Engineer: The target is a PorT family protein from Brachyspira: MKQIRKIILSASMLLMFSITAFAESGFEAILNVPFGASIGIPPKSMKDYFGTSEAGAGFDSGVSAQLGYMIQAGDITAVSILAEVGYAYDTVSFRAKFKDEAGGGSFLIASPIHSLQVGLLPKFNINGLSIGIGGGVKIPMAMSAYYQIEDNRYIANGKTDPVKFNMNDIKNIFKPQVIGYIKLTFDYSIFLSDFFAINAGVYLGYDFMPKTALYTGMFYENPKEETSGTFDVGVQIGLRFGPQPY

The starting nanobody is: EVQLLESGGGLVQPGGSLRLSCAASGFTFRIYAMSWVRQAPGKGPEWVSGILVGDMKKRYADSVKGRFTISRDNSKNTLYLQMNSLRAEDTAVYYCARERPFYRGKEDYFAYRGQGTLVTVSS

The predicted pose of the binder on its target:
């Protein structure tokens, strides 16, 4: 009992000294909400089948916590090492135009994906400006897919009912069952107090989609699994807690 | 509910012709890919032919290429299979099937089929 009390007291004092020794450095937390677009890169099989392929656009959003430590590096400069954990909403979307004897139209595929996001987001701070280069994984928890046909000459316009996939379904569809991502962020923090700021900015991301035959395999007798990707672009707004970077 | 009703089967001599029809209801026919699948007595199912939405592309099994023609009339919600130069090995129950959107395996097309129509090719 006495030895345990001494250990706990010593650890508590060491933690307190550590905090004091880094007076201009400290814990940083950001609650972040992105709003933007997912821009899908069509798989090769889309163009192979239709002769054309085009990016599609869909909604990109989520909510995450960015947690870590800011180290003051100079008078107006600091480095933040943050982990990012949260929910990501991404849309895989692409289309192809087609022509037939009665005219033409477009074939659109859209697939919303709900993921757990886990990654790292180091940032360089200059005054209120933060520049981040991050990456990690998105783990699909649920997704759906549908296609839509727009045809000016045929009465073929319509959207299928969404096909829904749970986590167990996804493990048989995506190989591997994870989406890699990288992103760039450019944020500005407006400090309202010594340790609280409104954080706002823009992001540009890329999702490395796993191998799948889900979207285009229905066009082929012997479908091949292939990779694709999406660009994510938008604005983000957050609440920042932690020291000012100067 | 999805309903598919095949018709047009019967007895025909080798070298003869038949036209199968499939009346579809309970779904928006024009936006789904459709196929014909056949099952000979004592054998497993065999995909015969498929047609994409809006008559875009038609596909055929090698065993029927050049002899069978698939088509659809989206205004009548009807799928067709014109079978020419029939052979004894074409004897089977023919099923109209709505293809499931998105690839999840080869067995999916039987999930949305009708009751079938028997084609017998015999001398």
């Amino acid at each position: 009992m006495k030895q345990i009390r001494k250990i706990i007291l010593s650890a508590s004092m060491l933690l307190m000294f550590s905090i004091t020794a880094f007076a201009e450095s400290g814990f940083e937390a950001i609650l972040n909400v992105p709003f933007g677009a997912s821009i899908g890169i069509p798989p090769k099989s889309m163009k192979d089948y239709f002769g054309t392929s085009e990016a599609g656009a869909g909604f990109d959003s989520g909510v995450s916590a960015q947690l870590g430590y800011m180290i003051q590096a100079g008078d107006i400069t600091a480095v933040s090492i943050l982990a990012e954990v949260g929910y990501a909403y991404d849309t895989v979307s692409f289309r192809a135009k087609f022509k037939d004897e009665a005219g033409g139209g477009s074939f659109l595929i859209a697939s919303p994906i709900h993921s757990l996001q886990v990654g790292l987001l180091p940032k360089f701070n200059i005054n209120g400006l933060s520049i981040g280069i991050g990456g990690g994984v998105k783990i699909p928890m649920a997704m759906s897919a549908y296609y839509q046909i727009e045809d000016n000459r045929y009465i073929a316009n319509g959207k299928t009912d969404p096909v829904k996939f749970n986590m167990n379904d996804i493990k048989n569809i995506f190989k591997p069952q994870v989406i890699g991502y990288i992103k760039l962020t450019f944020d500005y923090s407006i400090f309202l107090s010594d340790f609280f700021a409104i954080n706002a900015g823009v992001y540009l991301g890329y999702d490395f989609m796993p191998k799948t035959a889900l979207y285009t395999g229905m066009f082929y007798e012997n479908p091949k699994e292939e990779t694709s990707g999406t660009f994510d672009v938008g604005v983000q707004i957050g609440l920042r807690f932690g020291p000012q970077p100067y | 509910e999805v309903q598919l009703l095949e018709s047009g089967g019967g007895l025909v001599q080798p070298g003869g012709s038949l036209r199968l029809s499939c009346a579809a209801s309970g779904f928006t026919f024009r936006i789904y890919a459709m196929s014909w699948v056949r099952q000979a007595p004592g054998k497993g199912p065999e995909w015969v032919s498929g047609i994409l939405v809006g008559d875009m592309k038609k596909r055929y099994a090698d065993s029927v290429k050049g002899r069978f023609t698939i088509s659809r009339d989206n205004s009548k919600n009807t799928l067709y299979l014109q079978m020419n130069s029939l052979r004894a090995e074409d004897t089977a129950v023919y099923y109209c099937a709505r293809e499931r959107p998105f690839y999840r395996g080869k067995e999916d097309y039987f999930a949305y089929r009708g009751q079938g129509t028997l084609v017998t090719v015999s001398s």

Analyst: All structures and binding outcomes here are computed predictions, not measurements.

Engineer: Numbering sequentially along each chain, if we swap in F102->M in CDR3, does the binder hold onto the target any differently?

Analyst: Yes, its predicted hold weakens. The phenylalanine lies against the target's strand residues A145, Y146, Y147 and V163, as well as L214, Y215 and M218. The mutant has no reliable pose, so I can only infer that a flexible methionine fills this largely hydrophobic site less well than a flat ring. F102 stays.

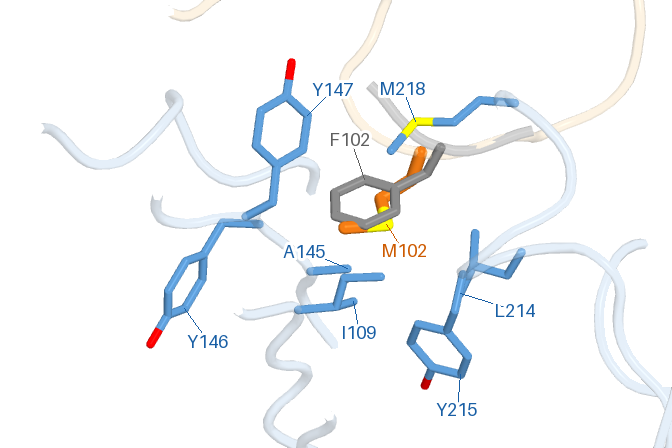
Binder swap F102->M, with the old side chain gray, the new one orange, and target residues including Y147, L214 and M218 blue. Throughout, dashed lines are the polar contacts of just the one model drawn; some don't hold up in repeat predictions, and the text doesn't count them.

Engineer: Is the binder improved by R104->L, further along CDR3?

Analyst: It appears not; predicted binding worsens. Leucine keeps arginine's contact with the target's F165 and adds I173, but the binder's F102 loses touch with target M218. The added hydrophobic contact may not make up for that shift or the missing charge. R104 stays.

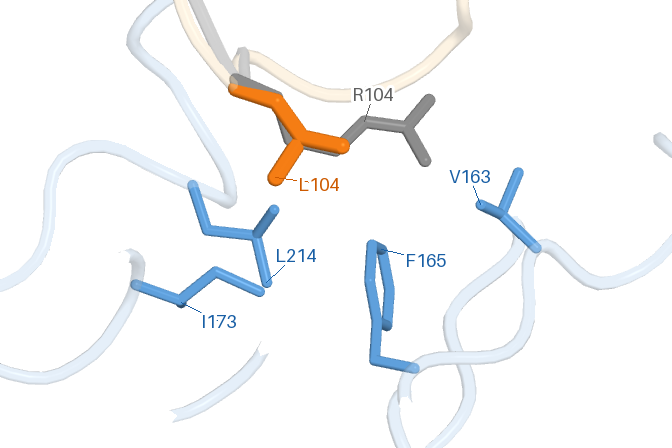
Binder swap R104->L with target residues V163, F165, I173 and L214.

Engineer: Does K57->G in CDR2 weaken binding?

Analyst: Yes, in the prediction it does. The lysine rests against Y49 in a target helix, and the mutant cannot be placed with confidence. Glycine removes the side chain and frees the backbone, and either could be responsible. The starting design remains the incumbent, our best so far.

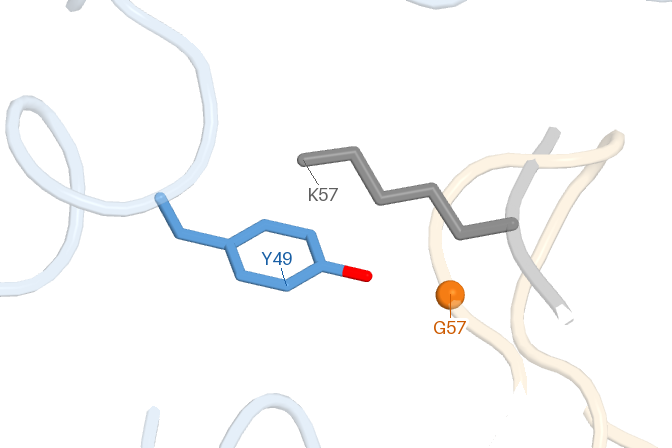
Binder swap K57->G with the target's Y49.

Engineer: Does T28->Q in CDR1 impair binding to the target?

Analyst: No, it improves predicted binding. Threonine makes no consistent contact, whereas the longer glutamine just brushes the target's G158 and K159, perhaps bringing its amide within reach of their backbone. So light a touch hardly explains the gain, especially as the binder's K57 comes away from target Y49. This mutant becomes the incumbent.

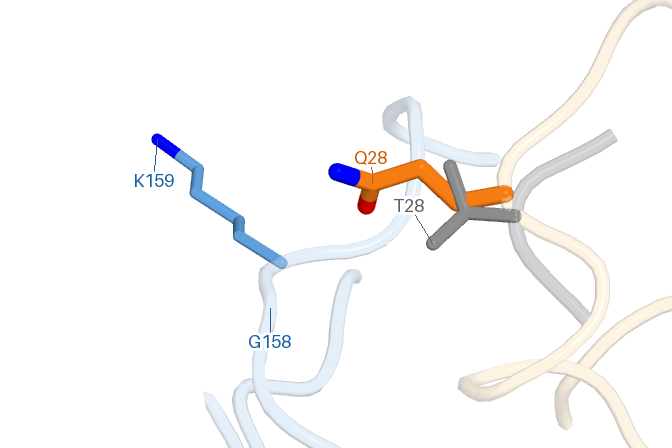
Binder swap T28->Q with the target's G158 and K159.

Engineer: If we add Y103->P in CDR3, does the binder's grip change?

Analyst: Not really; it is predicted to be about the same. Tyrosine touches the target's A213, G217 and P223, and its backbone hydrogen-bonds to that of L214. Proline, which has no backbone NH, gives these up and sits against target M218. Elsewhere, binder M56 meets target F107, binder R100 meets target V163, and binder R104 forms a salt bridge with target D169. These gains may offset the losses. The incumbent keeps Y103.

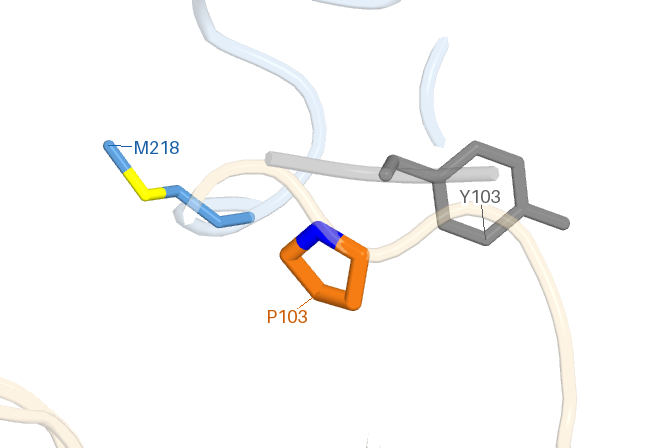
Binder swap Y103->P with the target's M218, the old binder overlaid on the new pose.

Engineer: Is the binder improved by Y32->P in CDR1?

Analyst: It appears not; modelled binding is far worse. The tyrosine leans on the target's loop residue T160 and hydrogen-bonds to the backbone of D161. Proline has neither the aromatic ring nor the hydroxyl and may distort CDR1, though there is no trustworthy pose to show it. Y32 stays.

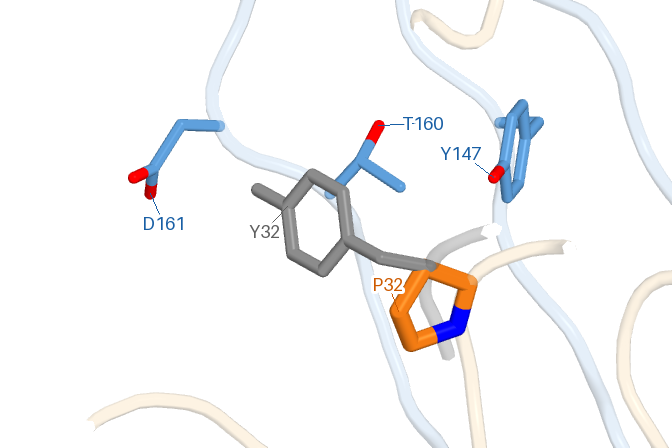
Binder swap Y32->P with target residues Y147, T160 and D161.

Engineer: Does P101->Q in CDR3 weaken binding?

Analyst: Yes, it is expected to. Proline contacts the target's Y147, T160 and V163. Glutamine retains them all and adds hydrogen bonds to T160 and the backbone of D161, so the contacts don't explain the decline. Possibly proline's rigidity helps position the binder's neighbouring F102. The swap is dropped.

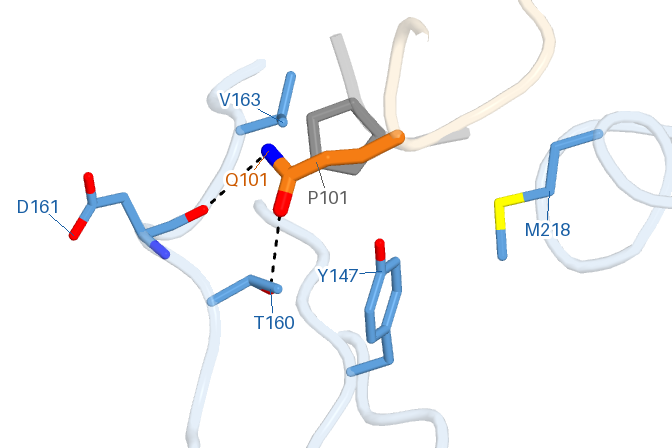
Binder swap P101->Q with target residues including Y147, T160, D161 and V163.

Engineer: Does P101->I, at the same position, impair binding?

Analyst: Yes, predicted binding is impaired. Isoleucine touches the target's Y146 and Y147 but gives up T160 and V163, while the binder's F102 loses target Y147 and M218. Binder L52 and K57 gain contact with target Y49, and binder R104 pairs with target D169, apparently without compensating. With polar and hydrophobic replacements both falling short, I infer that proline's backbone constraint matters. P101 stays.

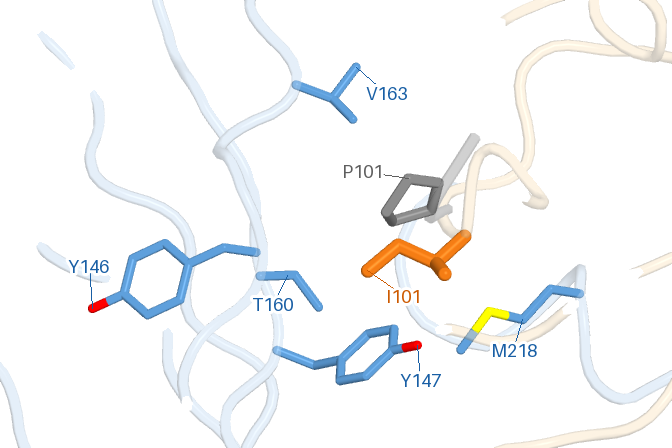
Binder swap P101->I with target residues including Y146, Y147 and M218.

Engineer: If we swap in I31->F in CDR1, does the binder hold on any differently?

Analyst: Yes, its computed hold is much weaker. Isoleucine nestles against the target's I149 and the stretch from N157 to T160, while its backbone hydrogen-bonds to Y147. No dependable pose emerges with phenylalanine. It is hydrophobic too, so the likely trouble is a ring too bulky for this strand surface. I31 stays.

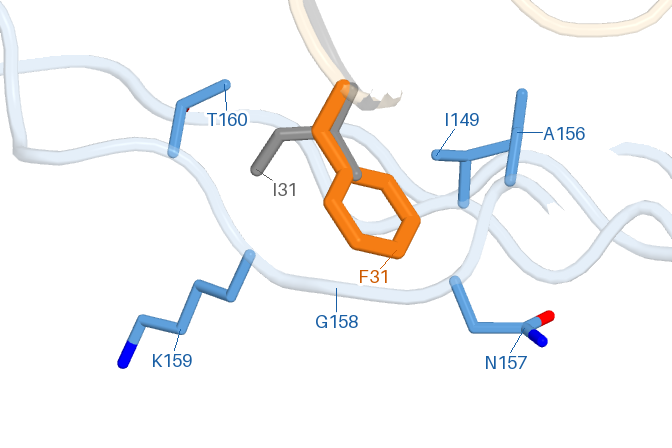
Binder swap I31->F, overlaid on the earlier design's pose, with target residues I149 and A156 to T160.

Engineer: Is the binder improved by D55->N in CDR2?

Analyst: It appears so; predicted binding strengthens. Aspartate lies against the target's Y154, whereas asparagine rests on Y49 and hydrogen-bonds to it. The swap keeps the size, removes a negative charge and adds a hydrogen-bond donor, which may suit this aromatic patch. Binder K57 also regains target Y49, and binder R30 picks up target I155. The new incumbent carries T28->Q + D55->N.

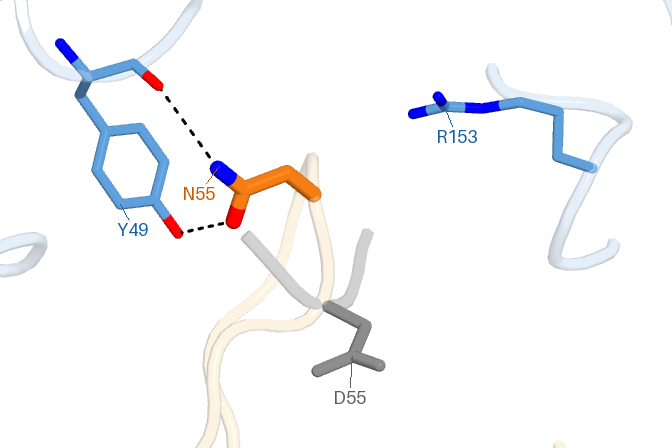
Binder swap D55->N with the target's Y49 and R153, the old binder overlaid on the new pose.

Engineer: Back in CDR3, does F102->K weaken binding?

Analyst: Yes, the predicted loss is large. The incumbent's ring still sits among the target's A145 to Y147, V163, L214, Y215 and M218. The mutant's placement is uncertain, but burying lysine's charge among such nonpolar and aromatic neighbours would probably be costly. The incumbent stands.

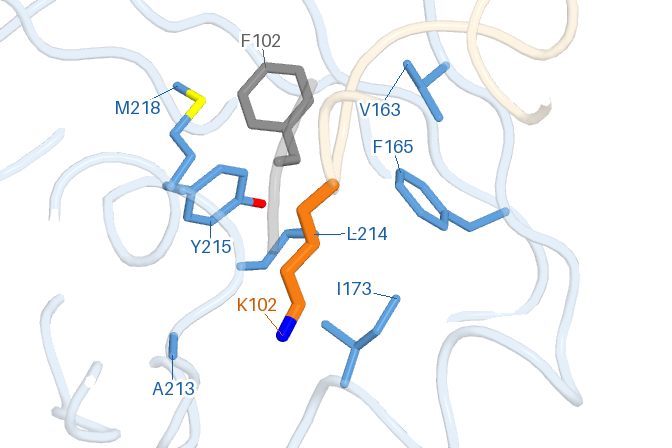
Binder swap F102->K, overlaid on the earlier design's pose, with target residues including V163, L214, Y215 and M218.

Engineer: Does F102->Y impair binding to the target?

Analyst: Yes, modelled binding is severely impaired. Tyrosine only adds a hydroxyl to the ring that makes those same contacts, yet the mutant finds no convincing pose. The hydroxyl may lack room or a hydrogen-bond partner. Together with methionine and lysine, this suggests a site selective for both shape and nonpolar character. We keep F102.

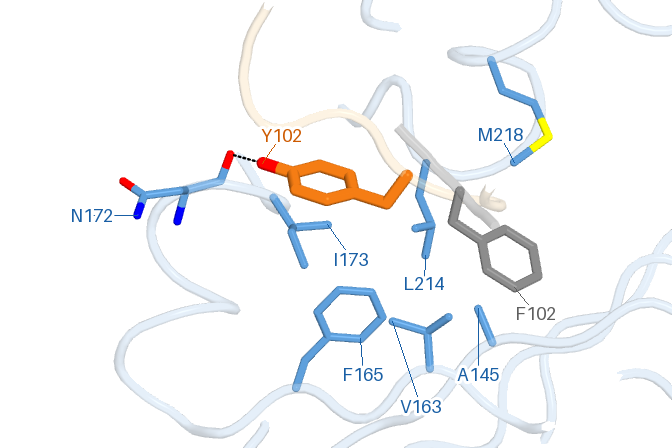
Binder swap F102->Y with target residues including A145, V163, F165 and L214.

Engineer: If we swap in A33->N in CDR1, does the hold on the target change?

Analyst: Yes, it is predicted to hold on better. Alanine only grazes the target's Y147, while asparagine hydrogen-bonds to the backbone of M218 in a target helix. Binder R59 also gains a hydrogen bond to the backbone of target Y220, and binder R104 reaches target I173. In exchange, the binder's I31, V53 and F102 lose target N157, Y147 and M218, respectively. The new bonds to exposed backbone plausibly outweigh the lost packing. A33->N joins the incumbent.

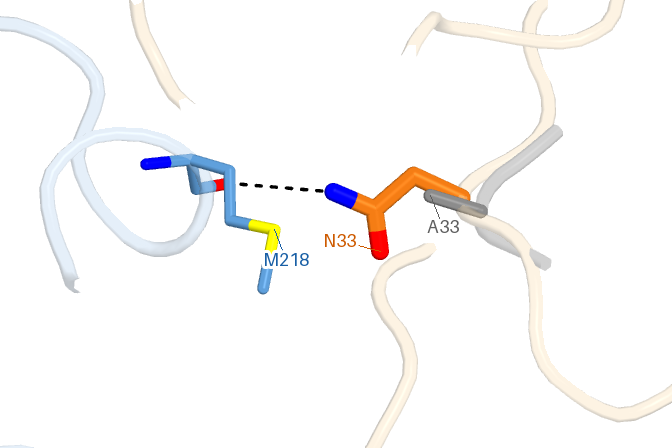
Binder swap A33->N with the target's M218.

Engineer: Is this binder improved by Y103->R in CDR3?

Analyst: It appears not; computed binding worsens. Arginine touches the target's M218 and hydrogen-bonds to its backbone, replacing tyrosine's contacts with A213, G217 and P223 and the backbone bond to L214. Binder F102 gains target I109 and M218, while binder R104 trades target F165 for L214. Proline sheds the same tyrosine contacts without a clear penalty in an earlier incumbent, so their loss alone is a poor explanation. Arginine's charge or the shift of R104 may contribute. Y103 stays.

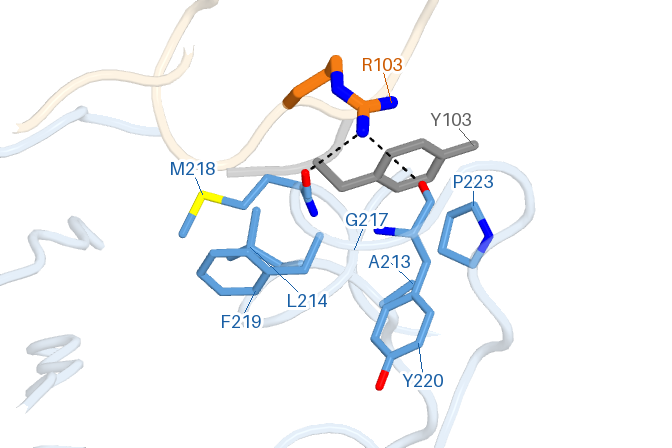
Binder swap Y103->R with target residues including A213, L214, M218 and P223.

Engineer: Which design ranks best overall?

Analyst: The one with T28->Q + A33->N + D55->N. It is predicted to bind far better than the start, with a confidently modelled interface.

Its sequence is: EVQLLESGGGLVQPGGSLRLSCAASGFQFRIYNMSWVRQAPGKGPEWVSGILVGNMKKRYADSVKGRFTISRDNSKNTLYLQMNSLRAEDTAVYYCARERPFYRGKEDYFAYRGQGTLVTVSS

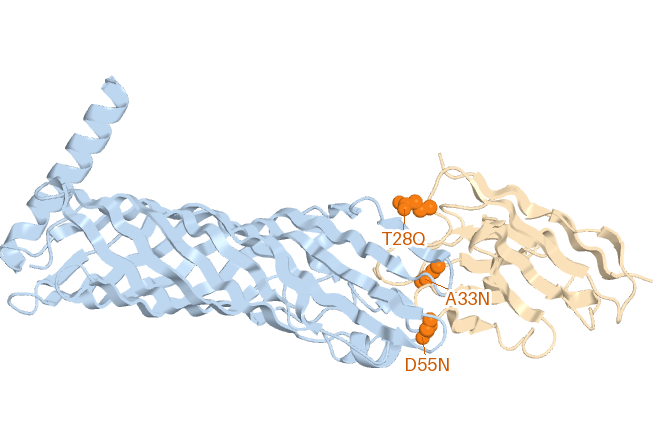
The whole final complex, with the target pale blue, the binder pale orange, and the side chains from T28->Q + A33->N + D55->N as orange spheres.

Engineer: What does this target want from a binder?

Analyst: The predictions favor a closely fitted hydrophobic core. That means the binder's F102 between the target's Y147 strand and L214 loop, a rigid P101 beside it, and I31 and Y32 against the region around target T160. Arginine is preferred to leucine at binder position 104, next to target F165 and I173.

Around that core, they favor neutral amides that can hydrogen-bond to the target's backbone. In the final complex, binder Q28 bonds to target K159, binder N33 to target M218, and binder N55 to both the backbone and side chain of target Y49.

They disfavor methionine and especially lysine or tyrosine at binder position 102, along with phenylalanine at 31, proline at 32, glycine at 57, and glutamine or isoleucine at 101. Position 103 tolerates proline but fares worse with arginine. Extra contacts alone do not ensure better predicted binding: the favored swaps leave the core residues in place and put uncharged polar groups around them.